Target, the 13 kDa ribonucleoprotein-associated protein: MSAPNPKAFPLADSGLTQQILDVVQQSQNLRQLKKGANEATKTLNRGISEFIIMAADAEPIEILLHLPLLCEDKNVPYVFVPSKTALGRACGVSRPVIAASVTSNDASSIKNQIYGIKDKIETLLI

Starting design, a 64-residue minibinder: MSPEERYRRMYELFKRLRRAVREGDEEEYERALEELYELIKQMSPEEVERVYSMMIEEVRRENQ

In silico complex, binder last:
């Protein structure tokens, strides 16, 4: 057996993963999405991130480990989905995406859907 | 470098990243992140997991 998994925690199950990816896609269409670890970090600092999504198959996953720490510091929910390729497609790009941020908009037509996802993620973080 | 020194260095780099984000210092953020990546290359996955777990617990305690 190779090296132990550095903490891709929490990992969404298949049902939650599909709900997250649907919200990511809708967020991209509404321009409520930032793609990439650096852009996601900026949303955390500016206080405009609703939640952070990461890909558990990033190689090496250790390149993402500062994001959970920043999320805990900023009290922002975060979650891993299994596939960077699937996250990339939900983000509207043809390349893998290993991190993304769904951003705040009080007037958003998907605000309640976003809050439902945040509640589910927060349950996993306990 | 000893395991204890790697732990302190990794912890210091995380502090630098947090500070750089708060100050909007993109150059320092990228520099600290690059240094973190180089340190991680010198560590086994088990060492990284142990250090990360200790650090995430510490951050959670700070935020109680």

The site is mostly helical. It centres on target residues I61 to K74, where L65, H66, L69 and L70 offer packing surface between the acidic E62 at one end and E72 and D73 at the other. Target N38, T41, K42 and N45 form one flank, and the K7 loop lies near E62. All three binder helices touch the site.

The structures and binding effects described here are computed predictions, not experimental findings. Each mutant is built on the reference, the best design up to that point, and compared with it.

## Mutant 1: F14L

F14L, in binder helix 1, ranks far higher than the starting design and becomes the reference. The phenylalanine packs against target H66 and L69, whereas the leucine keeps only L69, and binder Y52 now meets H66. A smaller hydrophobic side chain may let the helices settle better around these residues.

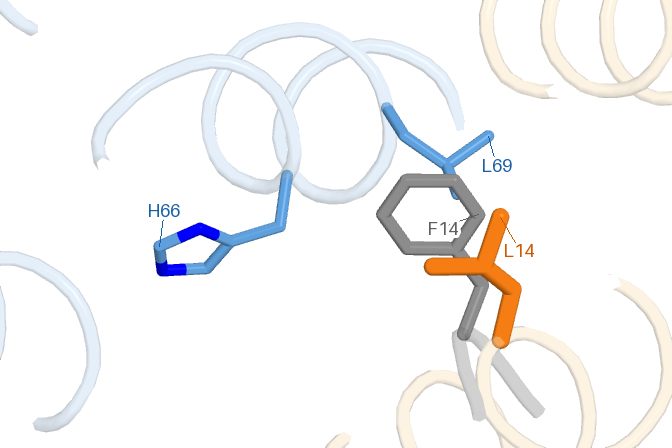
F14L with target H66 and L69; close-ups show the old side chain in gray, the new one in orange and target residues in blue. In every panel, a dashed line is a polar contact in that particular model; some don't hold up in repeat predictions, and the text doesn't count them.

## Mutant 2: L14I, E26L

Together, L14I and E26L are predicted to be deleterious and are dropped. Isoleucine only grazes target L69, and binder M55 loses its contact there too. Position 26, in helix 2, brushes target K42 with either residue. Poorer packing on L69 is a plausible cause, though the lost negative charge near K42 could also matter.

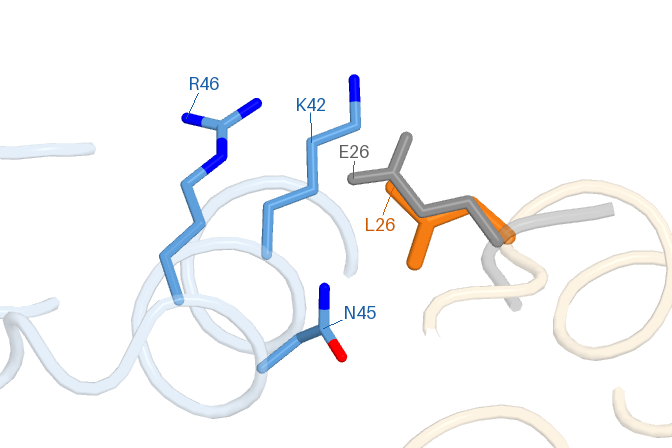
E26L with target K42, N45 and R46.

## Mutant 3: Y52L, N63T

The helix 3 pair Y52L and N63T ranks lower, so the reference stays. The tyrosine covers target L65 and H66 and hydrogen-bonds to the H66 backbone; leucine, with no ring or hydroxyl, retains just L65. Threonine gives up the asparagine's hydrogen bond to the backbone of target E72. Either loss could be responsible.

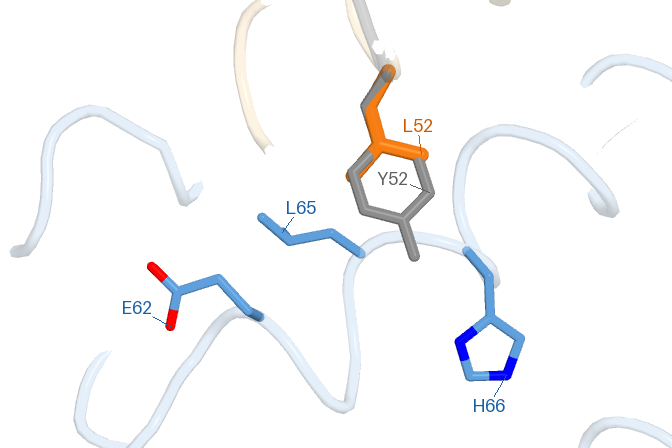
Y52L with target E62, L65 and H66.

## Mutant 4: E26K, P45H

Combining E26K with P45H is predicted to be strongly deleterious, and neither is kept. At the start of helix 3, the proline's backbone hydrogen bond to target K7 is exchanged for one from histidine to target E62. The lysine hardly contacts target K42 but puts a positive charge near it. Repulsion or histidine's bulk might contribute, but the contacts do not account for so large a drop.

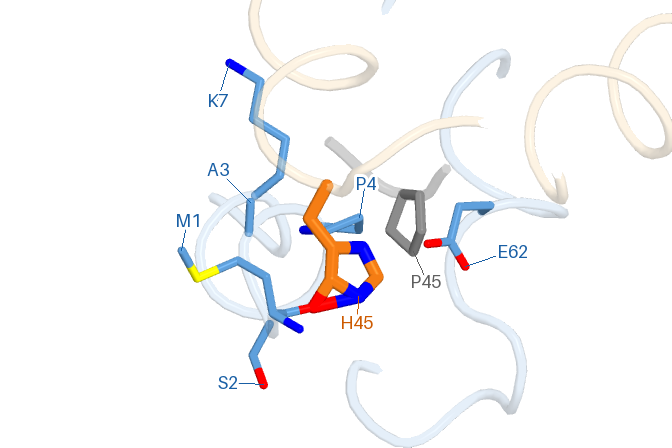
P45H with the target's N-terminal residues, K7 and E62.

## Mutant 5: V48A, E49W

With V48A and E49W in helix 3, the design ranks higher and takes over as the reference. The glutamate lies against target K7, while the broad tryptophan ring reaches both K7 and L65. Alanine largely withdraws from target E62, whose backbone gains a hydrogen bond from binder Y52. The gain may come from burying more nonpolar surface, with alanine perhaps making room.

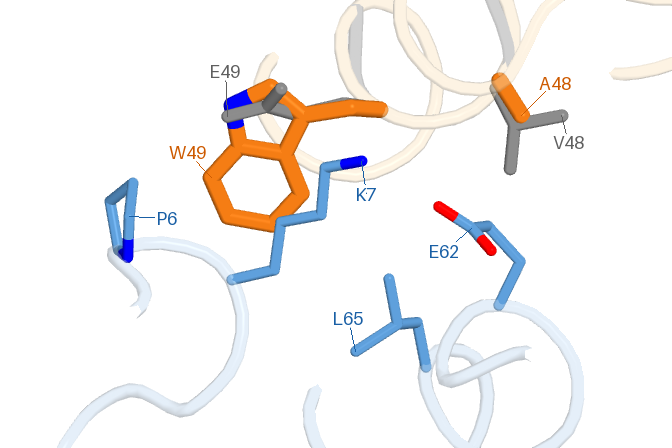
E49W and V48A with target P6, K7, E62 and L65.

## Mutant 6: P45S, N63K

P45S plus N63K is predicted to be beneficial, and both are carried forward. Serine hydrogen-bonds to target E62, which the proline only skims. Lysine preserves the bond to the target E72 backbone, and adds a salt bridge to E72 and a hydrogen bond to target N75. Both suit the acidic ends of the site. H45 also bonds to E62 in mutant 4, so that bond alone does not ensure a gain.

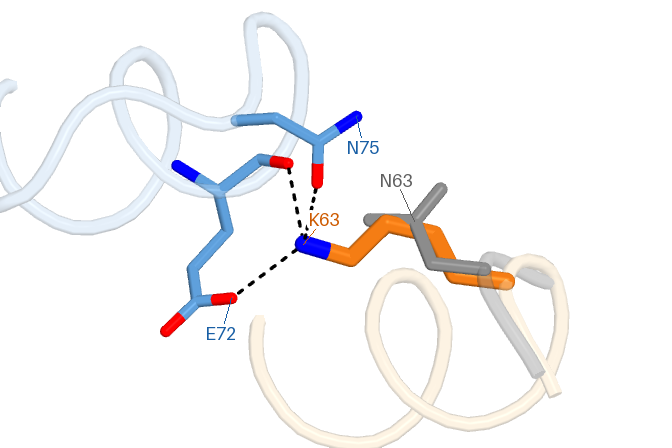
N63K with target E72 and N75.

## Mutant 7: R22H, E46D

The predicted effect of R22H with E46D is neutral, leaving the reference in place. Binder R22 has no stable contact in the reference, and histidine merely grazes target N45. Aspartate at binder position 46 maintains the glutamate's salt bridge to target K7.

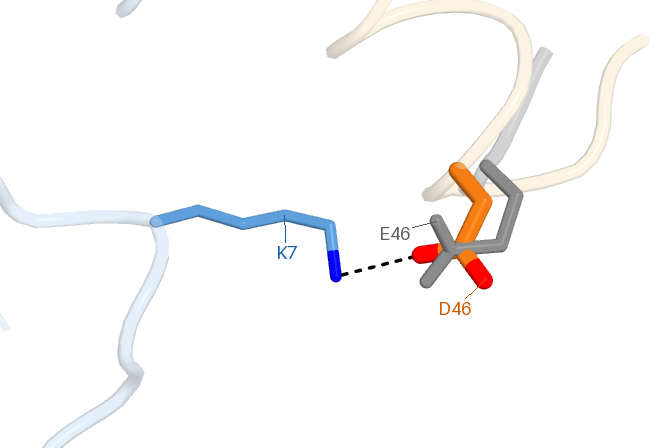
E46D with target K7.

## Mutant 8: E46D

On its own, E46D ranks about level with the reference and is not adopted. Either acid pairs with target K7, whose long, flexible side chain can presumably accommodate the shorter partner.

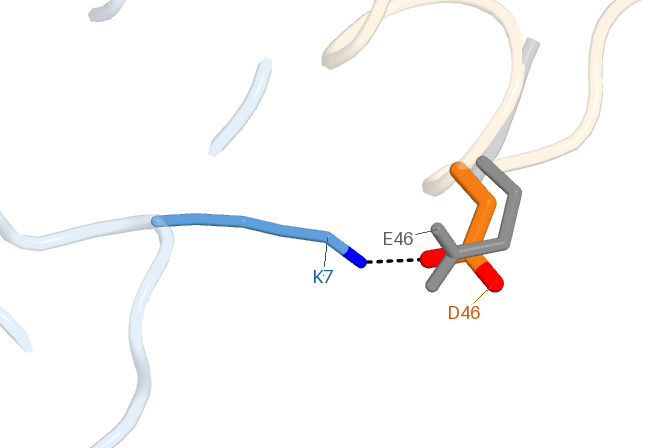
The single mutation E46D with target K7.

## Mutant 9: R18H

R18H, in helix 1, ranks far lower and is discarded. The arginine lies along target L69 and D73 and forms a salt bridge with D73. Histidine, shorter and mostly uncharged, packs on target L70 instead. Distant contacts also go, including the hydrogen bond from binder Y37 to the target I63 backbone and the binder E46 salt bridge to target K7. This suggests that the arginine helps hold the whole binder in position.

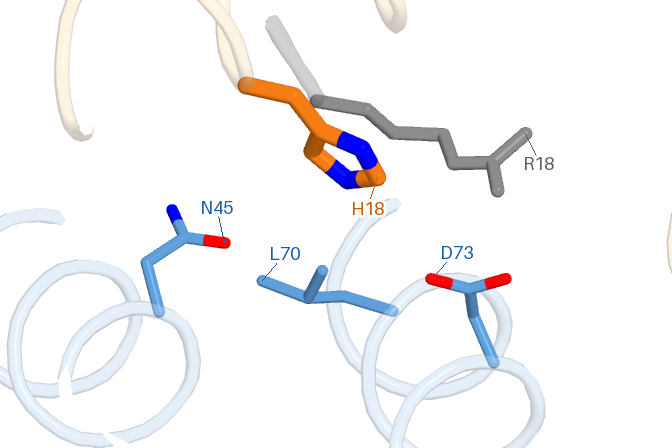
R18H with target N45, L70 and D73, the old binder overlaid on the new pose.

## Mutant 10: R22H, E30L

A lower rank follows from R22H with E30L, and the reference is unchanged. Neither residue at 22 holds a contact. In helix 2, leucine loses the glutamate's light touch on target N38, and neighbouring binder Y29 loses its hydrogen bond to target H66. Since R22H is tolerated in mutant 7, a hydrophobic residue at this polar edge is the likelier cause.

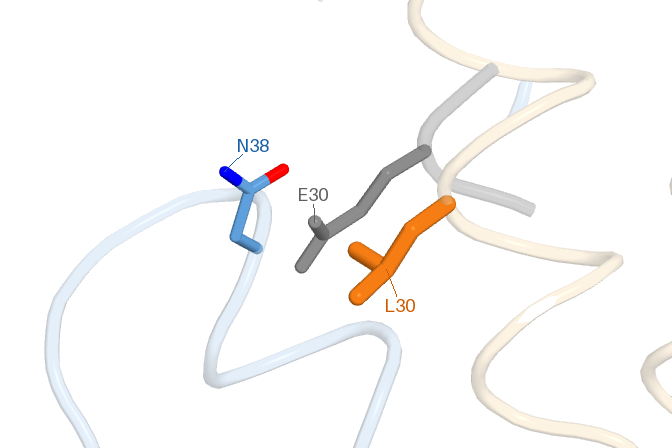
E30L with target N38.

## Mutant 11: G24N, R60N

G24N and R60N are jointly predicted to be deleterious and are left out. In helix 3, R60 packs against target E72, forms a salt bridge with it and hydrogen-bonds to the target L125 backbone; asparagine scarcely reaches E72. Position 24 stays at the fringe of target N45, but replacing a loop glycine may strain the turn. The two effects cannot be separated here.

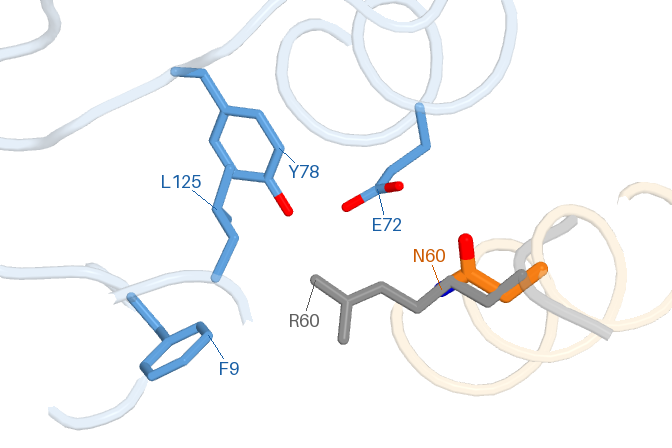
R60N with target F9, E72, Y78 and L125.

## Mutant 12: P3A, R22H

P3A with R22H makes no appreciable difference to the rank, and the reference stands. Both positions are in helix 1, and neither engages the target consistently before or after mutation.

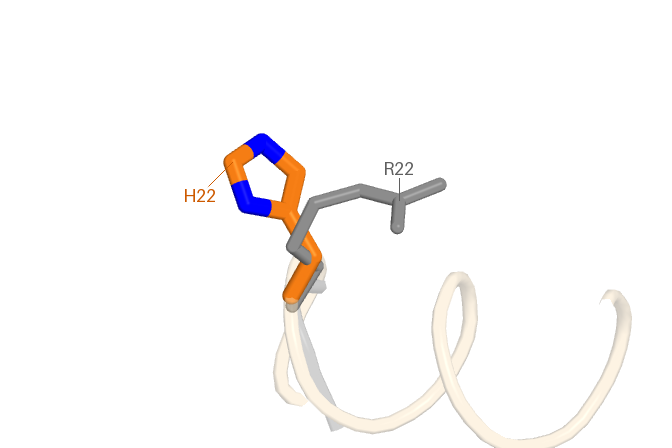
R22H, with no target residue near enough to be drawn.

## Mutant 13: L17I, S53D

The mutant carrying L17I and S53D ranks higher and is the new reference. In helix 1, isoleucine keeps the leucine's contact with target H66 and adds L70. Nearby, binder L14 gains H66, R18 gains L70, and Y29 hydrogen-bonds to target N38. Position 53, in helix 3, has no lasting contact as either residue. Closer central packing is a reasonable explanation, although an indirect contribution from S53D remains possible.

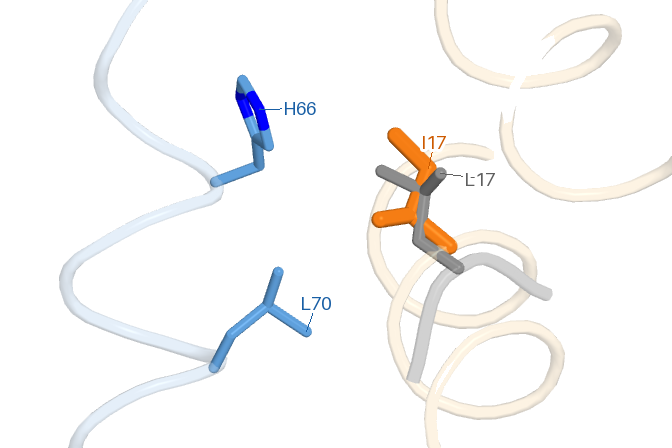
L17I with target H66 and L70.

## Mutant 14: R18L, R60Y

R18L with R60Y is predicted to be highly deleterious and goes no further. Leucine still packs on target L69 and L70 but cannot form the salt bridge to D73, which binder R22 picks up. Tyrosine loses the arginine's bonds to target E72 and L125. As with R18H, the drop accompanies a loss of charge at 18 that packing apparently cannot offset, though R60Y may share the blame.

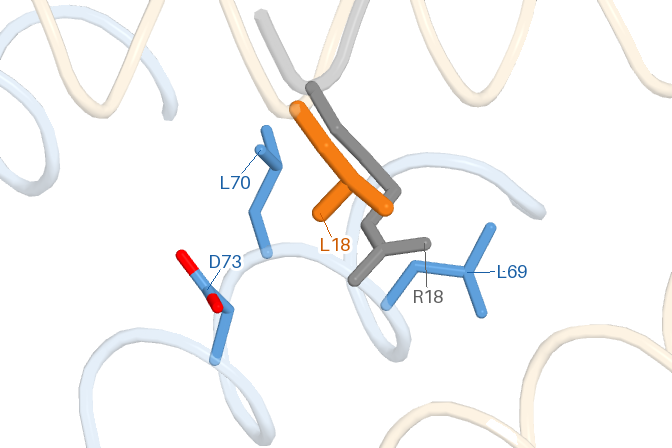
R18L with target L69, L70 and D73.

## Mutant 15: R22H, Y37N

Pairing R22H with Y37N is predicted to be neutral, so neither is retained. Position 22 again stays clear of the target. In helix 2, asparagine still packs on target I63 but lacks the tyrosine's hydrogen bond to its backbone, which therefore appears dispensable.

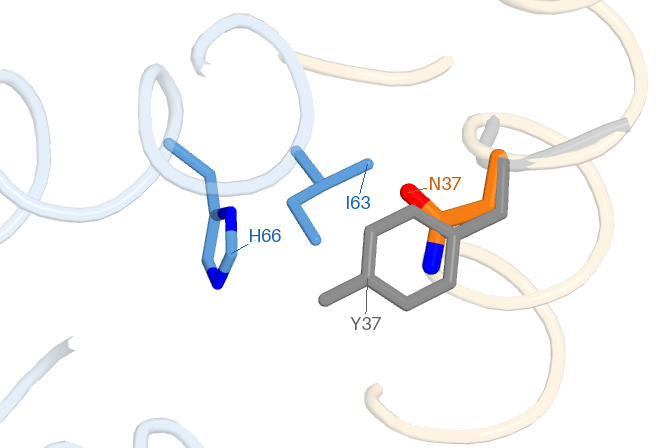
Y37N with target I63 and H66.

## Mutant 16: E26D

E26D ranks about the same as the reference, which is kept. Both acids make only glancing contact with target K42. The mutation preserves negative charge near target K42 and R46, unlike the leucine and lysine in the lower-ranking mutants 2 and 4, though each of those has a second mutation.

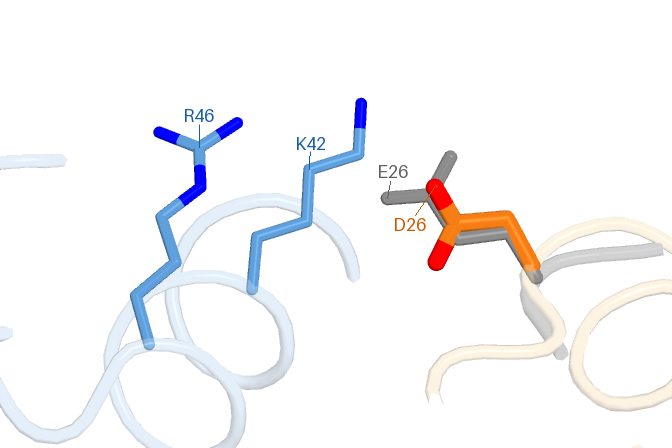
E26D with target K42 and R46.

## Mutant 17: E46D, R60S

E46D with R60S comes out neutral in the prediction and is not taken up. Aspartate forms a salt bridge with target K7, which the glutamate only brushes in this reference. Serine forfeits the arginine's bonds to target E72 and L125. Unless the K7 bridge compensates, R60 is less important than its contacts imply, and the drops in mutants 11 and 14 may owe more to the partner mutations or the particular replacements.

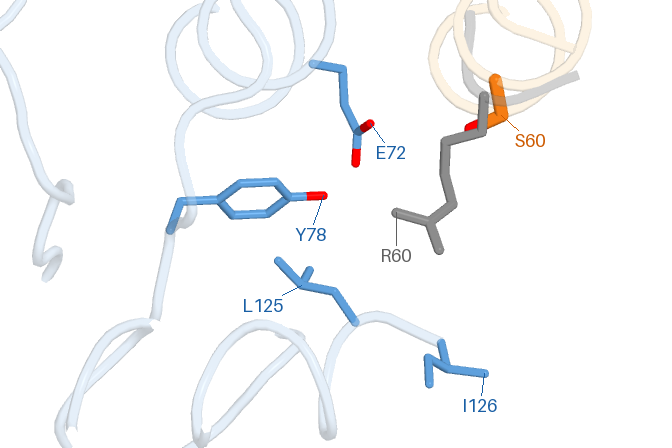
R60S with target E72, Y78, L125 and I126.

## The final design

The best design overall is mutant 13: MSPEERYRRMYELLKRIRRAVREGDEEEYERALEELYELIKQMSSEEAWRVYDMMIEEVRREKQ

It carries F14L, L17I, P45S, V48A, E49W, S53D and N63K. It ranks far higher than the starting design, and its interface is predicted with confidence.

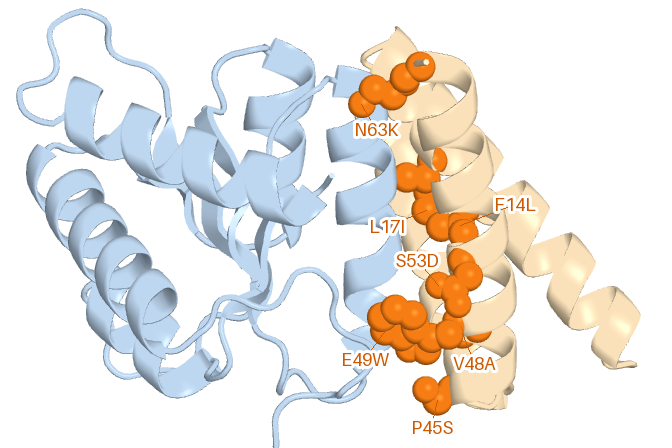
The final complex, with the target in pale blue, the binder in pale orange and side chains that differ from the start as orange spheres.

## What this target favors

The predictions favor well-fitted aliphatic side chains over target H66, L69 and L70: leucine rather than phenylalanine at binder position 14, and probably isoleucine at 17. Binder V21, L33 and I56 extend this packing, and Y29 hydrogen-bonds to the polar flank, though none of these is varied. Aromatics appear to suit target L65, with tyrosine at binder 52 and tryptophan at 49 beside a small residue at 48.

At the acidic end, the clearest predicted need is arginine at binder 18, facing target D73. Lysine at 63, facing target E72, is favored together with serine at 45, facing target E62. Binder positions 3, 22, 37 and 60 each tolerate a replacement, and either acid serves at 26 and 46.

Above all, the predictions argue against removing the charge at binder 18. With less certainty, because the mutations come in pairs, they also disfavor isoleucine at 14, asparagine at 24, loss of the acid at 26, leucine at 30 or 52, histidine at 45 and threonine at 63.